# Swapping residues in a nanobody against a Rap1a domain protein

The target is a Rap1a immunity protein domain-containing protein from Rhodobacterales.

Target sequence: MKLLAVLLCMTSAPLAAQTASGNEIAAACDHLDEADIRGGYCIGYIIGAWEGIKIGAFEALVVSGAKGTAEELDGMVNSILGICAPVSVERGQIVDIVIGYFEQNPAIRHLPARSLIREAMVESFPCK

Starting nanobody, numbered sequentially along the chain: EVQLVESGGGLVQPGGSLRLSCAASGVTYGIYKMGWFRQAPGKGREFVATHRSLGTSERTNYADSVKGRFTISRDNAGNSVYLQMNSLRAEDTAVYYCLFSGRAYDDPFEIQEYWGQGTQVTVSS

A model of the two together, with the target as the first chain:
């Protein structure tokens, strides 16, 4: 009974909400030339996933005891992610990059969109 | 910002042809479409044709009244759109406006629209 209660708690999370595929997001991005909620979904998901990837890495650094200026911590985040994007990169530019990656990689577009967004950014802004 | 320069309007006889051009400058948008609307005297602005490209996908749309007679095309080397108008009729007489509609790189959540000044097309014998 106690083991079943723990399993129920661990399985109650809405895991389906975290599994939007690259195909699903790419289909929404087909509506970017329209005043359409699906265009907004495309943009919001891509930008939100990118910001989430960055904040996730930043918080992992803070929890591990990393200290420094904002610039030093940003450099550590870049090293962890393998993504060295200039600060001048615009949010709409990130959307373009991700859409291009989806178009160039149909064989893996069934994978989680957040993973593909990460891969697109690694490919576009590699660190040395 | 975006500026649109239209050309190619004029006077033509019924059954004739004209080619409208619209050149866009100052474009810093990644996702956009261009097209044509027209306005006859005493009427509202009416859709004519649009051309969109998004990635490798291209789409054209036409008003029913111009299908088969008008062809929209786009210059791959620049931000220009063309409207080839064949088999012109008196009811095609209007001011033709170029449209640009796109999303800015620094704020992609909002669609921005720009209109040309218009070019007069008159179909008359």
């Amino acid at each position: 009974m106690k083991l079943l209660a723990v399993l129920l708690c661990m399985t109650s999370a809405p895991l389906a909400a975290q599994t939007a595929s690259g195909n699903e997001i790419a289909a929404a991005c087909d509506h970017l030339d329209e005043a359409d909620i699906r265009g907004g979904y495309c943009i919001g998901y891509i930008i939100g996933a990118w910001e989430g990837i960055k904040i996730g890495a930043f918080e992992a650094l803070v929890v591990s005891g990393a200290k420094g200026t904002a610039e030093e911590l940003d450099g550590m985040v870049n090293s962890i992610l393998g993504i060295c994007a200039p600060v001048s990169v615009e949010r709409g530019q990130i959307v373009d990059i991700v859409i291009g990656y989806f178009e160039q990689n149909p064989a893996i577009r069934h994978l989680p969109a957040r993973s593909l967004i990460r891969e697109a950014m690694v490919e576009s802004f590699p660190c040395k | 910002e975006v500026q649109l320069v239209e050309s190619g309007g004029g006077l033509v006889q019924p059954g004739g042809s004209l080619r409208l051009s619209c050149a866009a400058s100052g474009v810093t948008y990644g996702i956009y479409k261009m097209g044509w609307f027209r306005q006859a005297p005493g009427k509202g602005r009416e859709f004519v044709a649009t051309h969109r490209s998004l990635g490798t996908s291209e789409r054209t749309n036409y008003a029913d009244s111009v299908k088969g007679r008008f062809t929209i095309s786009r210059d791959n080397a620049g931000n220009s759109v063309y409207l080839q108008m064949n088999s012109l009729r008196a009811e095609d007489t209007a001011v033709y406006y170029c449209l640009f509609s796109g999303r800015a790189y620094d704020d992609p959540f909002e669609i921005q629209e720009y209109w040309g000044q218009g070019t007069q097309v008159t179909v008359s014998s």

All structures and effects of sequence changes here are computed predictions, not measurements.

## 1. T56→S + D106→G

With T56→S + D106→G, predicted binding stays about where it was. Binder residue 56, in CDR2, hydrogen-bonds to target E103 through its backbone, which serine does just as threonine did. In CDR3, D106 only grazes target E90, while glycine makes a backbone hydrogen bond to it. That brings no clear benefit, so the starting design remains the parent.

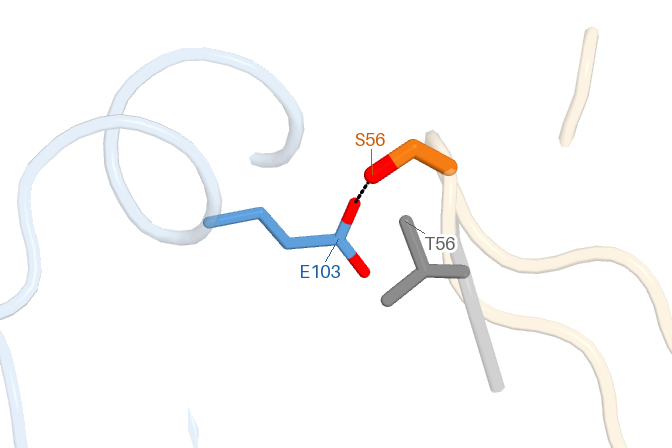
T56→S beside target E103, with the old side chain gray, the new one orange and the target blue. Dashes in these pictures mark polar contacts in a single prediction; a bond that most other predictions lack is treated as absent in the text.

## 2. I31→Y + R103→L

Predicted binding, given I31→Y + R103→L, drops sharply. In the parent, CDR1's I31 rests on target L32, while CDR3's R103 lies against target L32 and I43 and hydrogen-bonds to the backbone of L32 and E34. The mutant cannot be placed reliably. Leucine's side chain cannot make those bonds, a plausible cause, though the bulkier tyrosine may contribute.

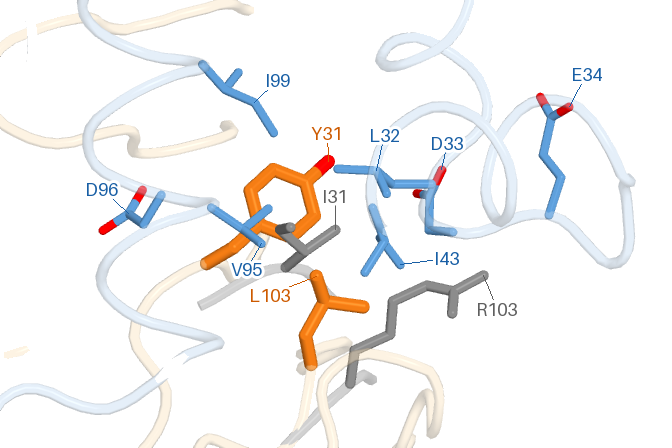
I31→Y + R103→L among target residues including L32, E34 and I43.

## 3. G55→A

Swap in G55→A and the nanobody ends up a stronger predicted binder. This CDR2 glycine hardly reaches target E103; alanine sits against target A26 and makes a backbone hydrogen bond to target D30. The methyl group probably fills a little space and steadies the loop. This mutant becomes the parent.

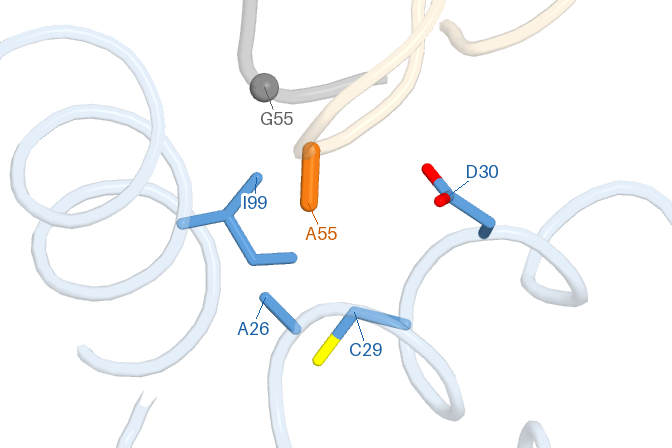
G55→A near target A26 and D30, with the old binder laid onto the new pose.

## 4. Y105→S

Y105→S is expected to bind more loosely than the parent. The CDR3 tyrosine covers target E90, G92, Q93 and D96, with a main-chain hydrogen bond to G92 and another bond to D96. Serine, apparently too small for this patch, holds no lasting contact. Binder R103 also loses its hold on target L32 and E34, and new CDR2 contacts do not compensate.

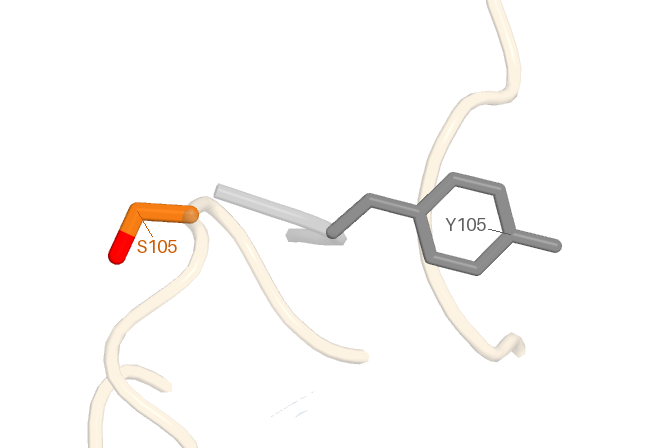
Y105→S, with the old binder laid onto the new pose.

## 5. P108→R

With P108→R, predicted binding goes down steeply. The CDR3 proline nestles against target I43 and G92, both in helices, and the mutant has no dependable binding geometry. A long, charged side chain probably fits badly on this nonpolar spot, and the loop may also miss proline's rigidity.

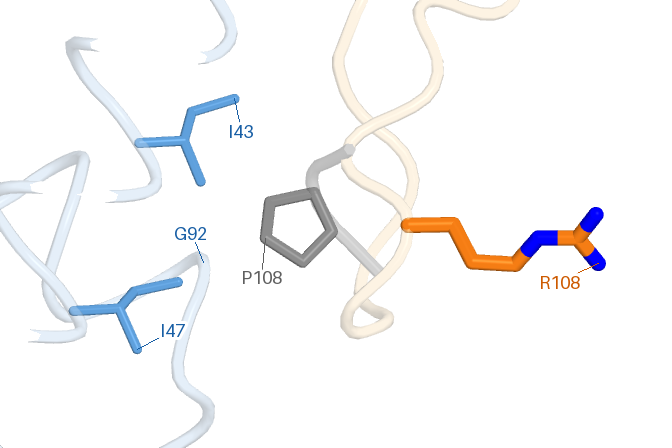
P108→R near target I43, I47 and G92, with the mutant laid onto the parent's pose.

## 6. Y105→D

Modelled binding to the target falls with Y105→D. Aspartate only brushes target E90, giving up the tyrosine's contacts with G92, Q93 and D96. It lacks a ring and brings negative charge to an acidic patch, both likely drawbacks. Despite gains elsewhere, binder F109 also loses target I47, and binder I111 loses target E34 and A35.

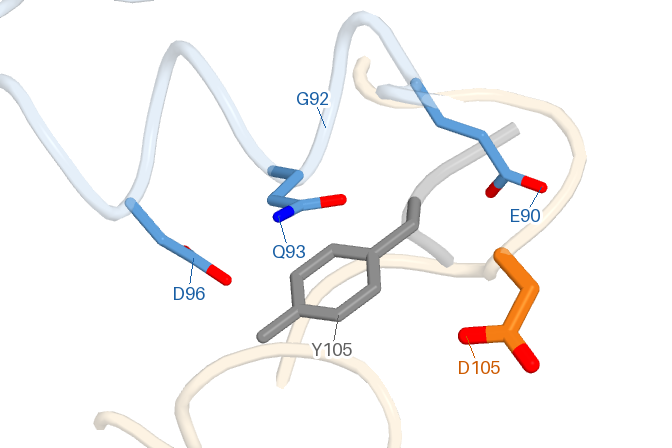
Y105→D beside target E90, G92, Q93 and D96.

## 7. S57→K + R103→M + Y105→K

Put in S57→K + R103→M + Y105→K and the prediction is a far weaker binder. CDR2's S57 only skims target D30, but the other swaps remove the arginine that bonds to the target's L32 and E34 backbone and the ring over target G92 and Q93. No trustworthy pose emerges. The CDR3 losses are the likelier causes, though the swaps cannot be separated.

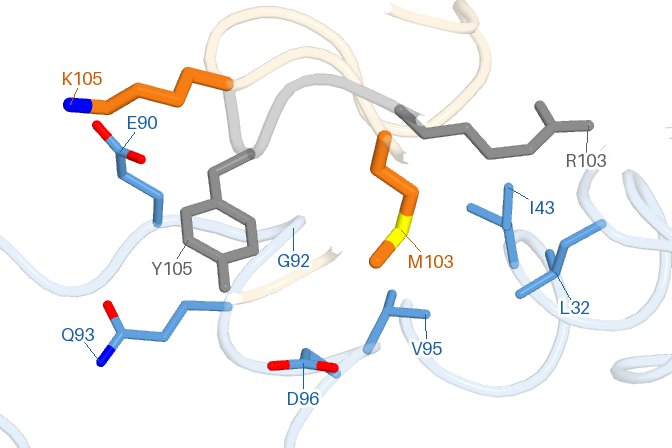
R103→M and Y105→K with target residues including L32, I43, G92 and D96.

## 8. A104→Y + F109→Y

A104→Y + F109→Y is predicted to be looser than the parent. In CDR3, A104 scarcely meets target G92, whereas F109 lies on the target helix at I43, G44 and I47. The mutant's placement is uncertain. A hydroxyl may be unwelcome on that nonpolar face, or there may be no room for a ring at 104.

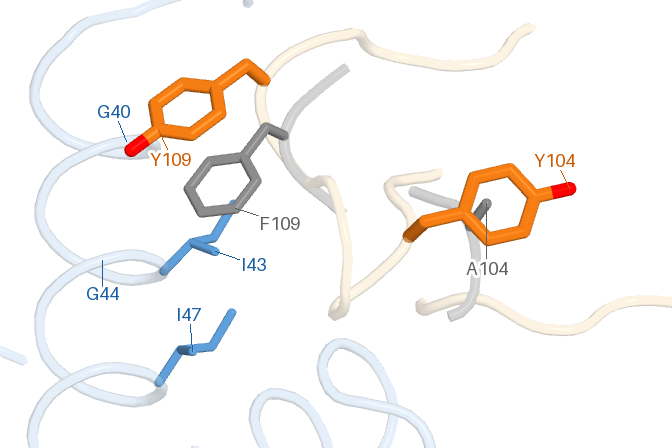
A104→Y + F109→Y with target G40, I43, G44 and I47, the mutant laid onto the parent's pose.

## 9. Y105→H + D106→S

With Y105→H + D106→S, computed binding goes up. Histidine, another polar ring, keeps the packing against target E90, G92 and Q93 and the hydrogen bonds to G92 and D96. Binder residue 106 still only grazes target E90, but removing its charge may ease repulsion. Binder G30 gains a backbone hydrogen bond to target D96, and binder T56 now meets target A26. Either swap could be responsible, and both are carried forward.

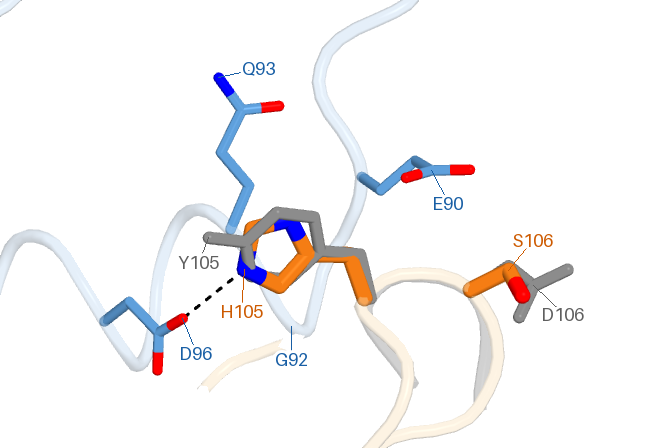
Y105→H + D106→S beside target E90, G92, Q93 and D96.

## 10. Y29→F + A104→D + I111→F

Predicted binding, given Y29→F + A104→D + I111→F, rises. Neither F29 in CDR1 nor D104 in CDR3 touches the target consistently, and their predecessors did little there. Binder F111 covers the same target stretch as isoleucine, D33 through A35, perhaps more fully.

CDR2 adjusts too: R52 gains a salt bridge to target D30 and T56 hydrogen-bonds to target E103, while L54 and A55 lose some packing. Binder G30's bond to target D96 also goes. No single swap can take the credit, and all three enter the parent.

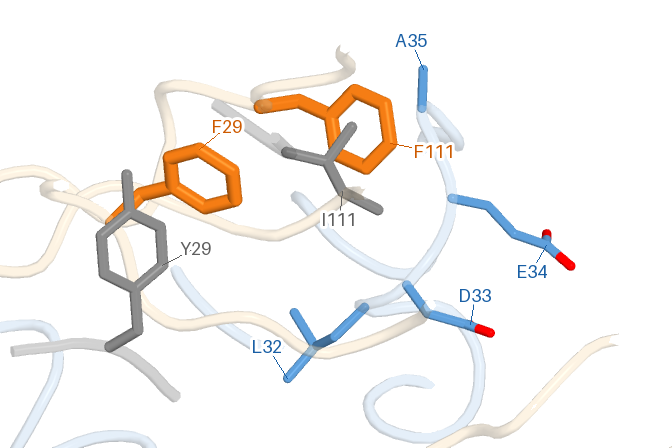
I111→F and Y29→F, with target L32, D33, E34 and A35.

## 11. R52→Y + F109→L

R52→Y + F109→L is expected to be far looser than the parent. CDR2's R52 forms salt bridges with target D30 and D33 and hydrogen-bonds to the D30 backbone; tyrosine merely leans on D33. Binder R59 loses its salt bridge to D30 as well. Leucine at 109 keeps target G40 and I43 but not G44. The lost charge pairing looks the larger problem, though it is not isolated here.

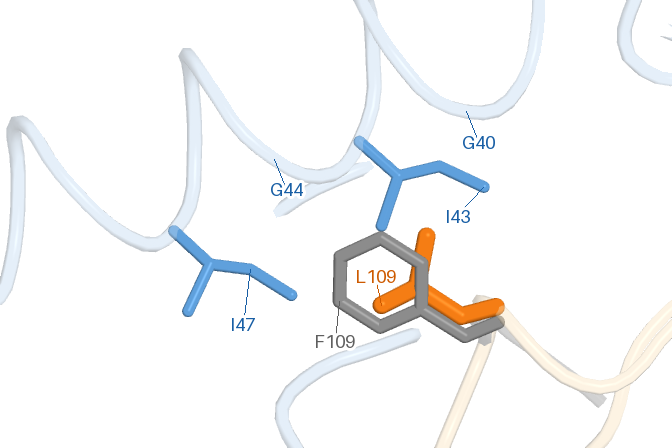
F109→L against target G40, I43, G44 and I47.

## 12. L54→H + R103→F + P108→W

With L54→H + R103→F + P108→W, predicted binding goes far down. In the parent, CDR2's L54 touches target L32, R103 bonds to that same loop, and P108 fits among target I43, I47, R91 and G92. The mutant has no reliable pose to inspect, but phenylalanine cannot supply arginine's hydrogen bonds, and tryptophan probably overfills the proline's niche.

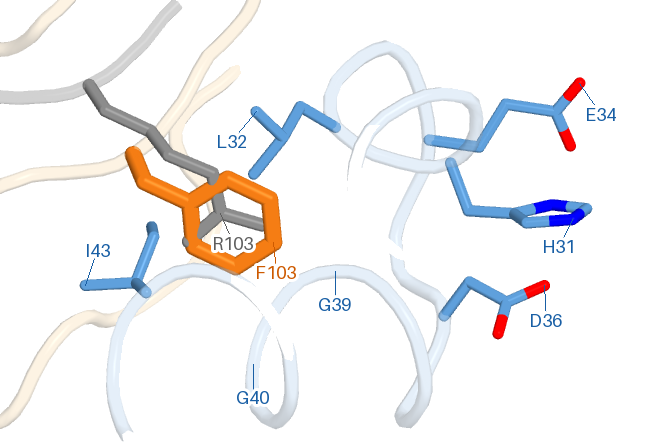
R103→F among target residues including L32, E34 and I43.

## 13. L54→G + H105→Y + F111→Y

Swap in L54→G + H105→Y + F111→Y and the modelled binder ends up much weaker. Glycine gives up leucine's packing against target L32. Binder Y105 touches target G92 and V95 but lacks histidine's main-chain bond to G92, while binder Y111 keeps its packing and adds a bond to the target D33 backbone.

CDR2 gains contacts with target A26 and D30 but loses R52's salt bridge to D30 and T56's bonds to target E103. Since earlier parents tolerate Y105, the glycine is a reasonable but unproven suspect.

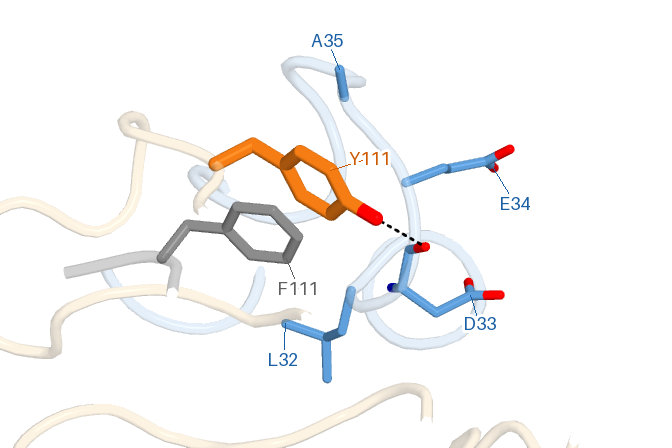
F111→Y beside target L32, D33, E34 and A35.

## 14. Y32→F + R103→F

The prediction for Y32→F + R103→F is much looser binding than the parent's. CDR1's Y32 rests on target L32 and D33 and hydrogen-bonds to target D96, while binder R103 holds the backbone of target L32 and E34. Both swaps remove hydrogen-bonding groups, which may be why the mutant finds no convincing position.

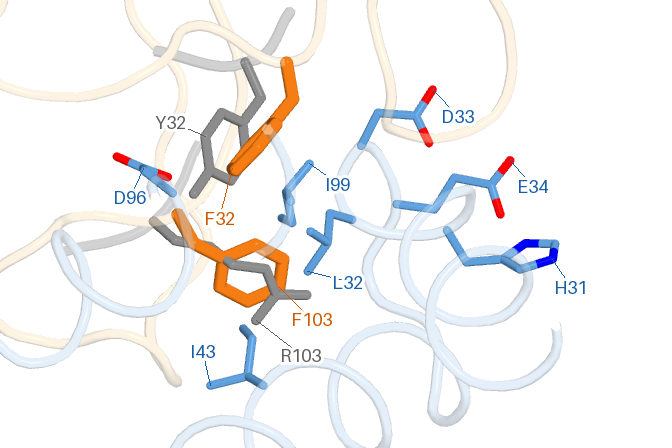
Y32→F + R103→F with target residues including L32, D33, E34 and D96.

## 15. R52→Y + A55→K + S101→E

With R52→Y + A55→K + S101→E, computed binding goes down heavily. The parent's R52 pairs with target D30 and D33, its A55 tucks against target I99, and CDR3's S101 skirts target D33. The mutant's pose is unresolved, but each swap could hurt: tyrosine forfeits the salt bridges, lysine may crowd I99, and glutamate may repel D33.

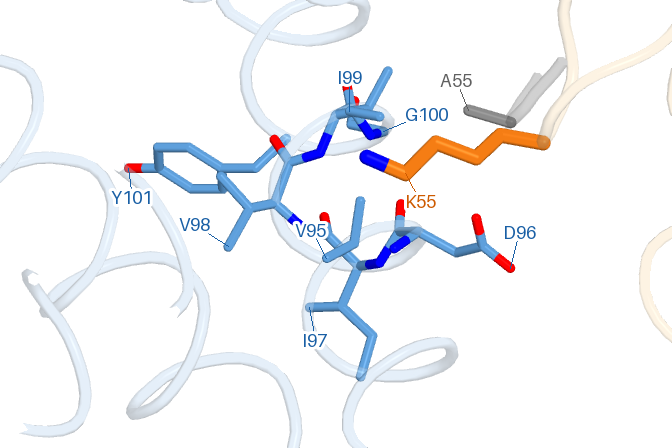
A55→K near target D96, I99 and G100, with the mutant laid onto the parent's pose.

## 16. R103→H

Predicted binding, given R103→H alone, drops sharply. Histidine still lies against target L32 and I43 but loses the hydrogen bonds to the L32 and E34 backbone. The pose shifts, and binder T56 and S57 lose bonds to target E103. Packing alone seems insufficient here; arginine's reach, charge and hydrogen-bond donors probably hold the interface in register.

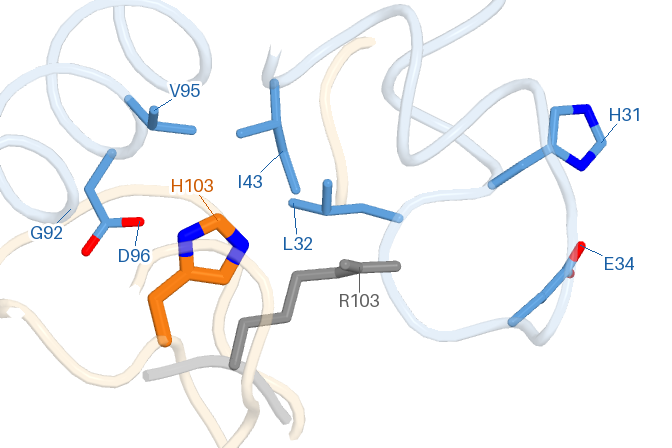
R103→H among target residues including L32, E34 and I43.

## What this target wants from a binder

The best design is mutant 10, carrying Y29→F + G55→A + A104→D + Y105→H + D106→S + I111→F. It is predicted to bind far better than the start, with moderate confidence in the modelled interface.

Final sequence: EVQLVESGGGLVQPGGSLRLSCAASGVTFGIYKMGWFRQAPGKGREFVATHRSLATSERTNYADSVKGRFTISRDNAGNSVYLQMNSLRAEDTAVYYCLFSGRDHSDPFEFQEYWGQGTQVTVSS

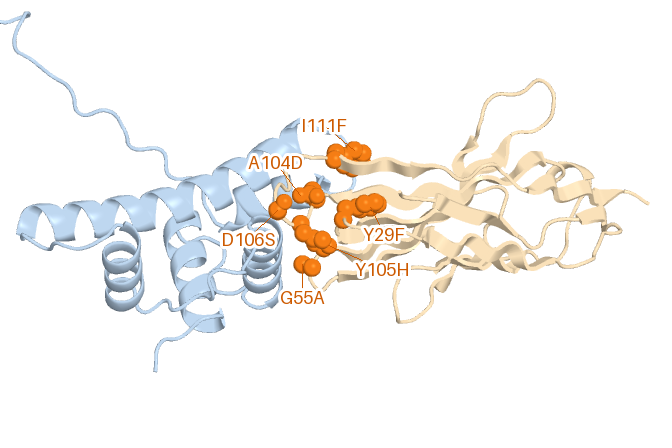
The final complex, with the target pale blue, the binder pale orange and the side chains that differ from the start as orange spheres.

The predictions favor a binder that grips the target's acidic D30–E34 stretch with arginines: R103 for backbone hydrogen bonds and R52, supported by R59, for salt bridges. Every mutant replacing R103 or R52 fares far worse, though only R103 is tested alone. Around them, binder Y32 and L54 cover target L32, and F111 lies along target D33–A35.

Against the target helix around I43, the predictions favor compact P108 and nonpolar F109. Binder position 105 appears to want a polar ring, histidine or tyrosine, with its backbone bonded to target G92. In CDR2, alanine is preferred to glycine at 55, and small polar residues at 56 and 57 hydrogen-bond to target E103.

The same predictions argue against serine or aspartate at binder position 105, long or bulky side chains at 108, and trading either anchoring arginine for a residue that offers only packing.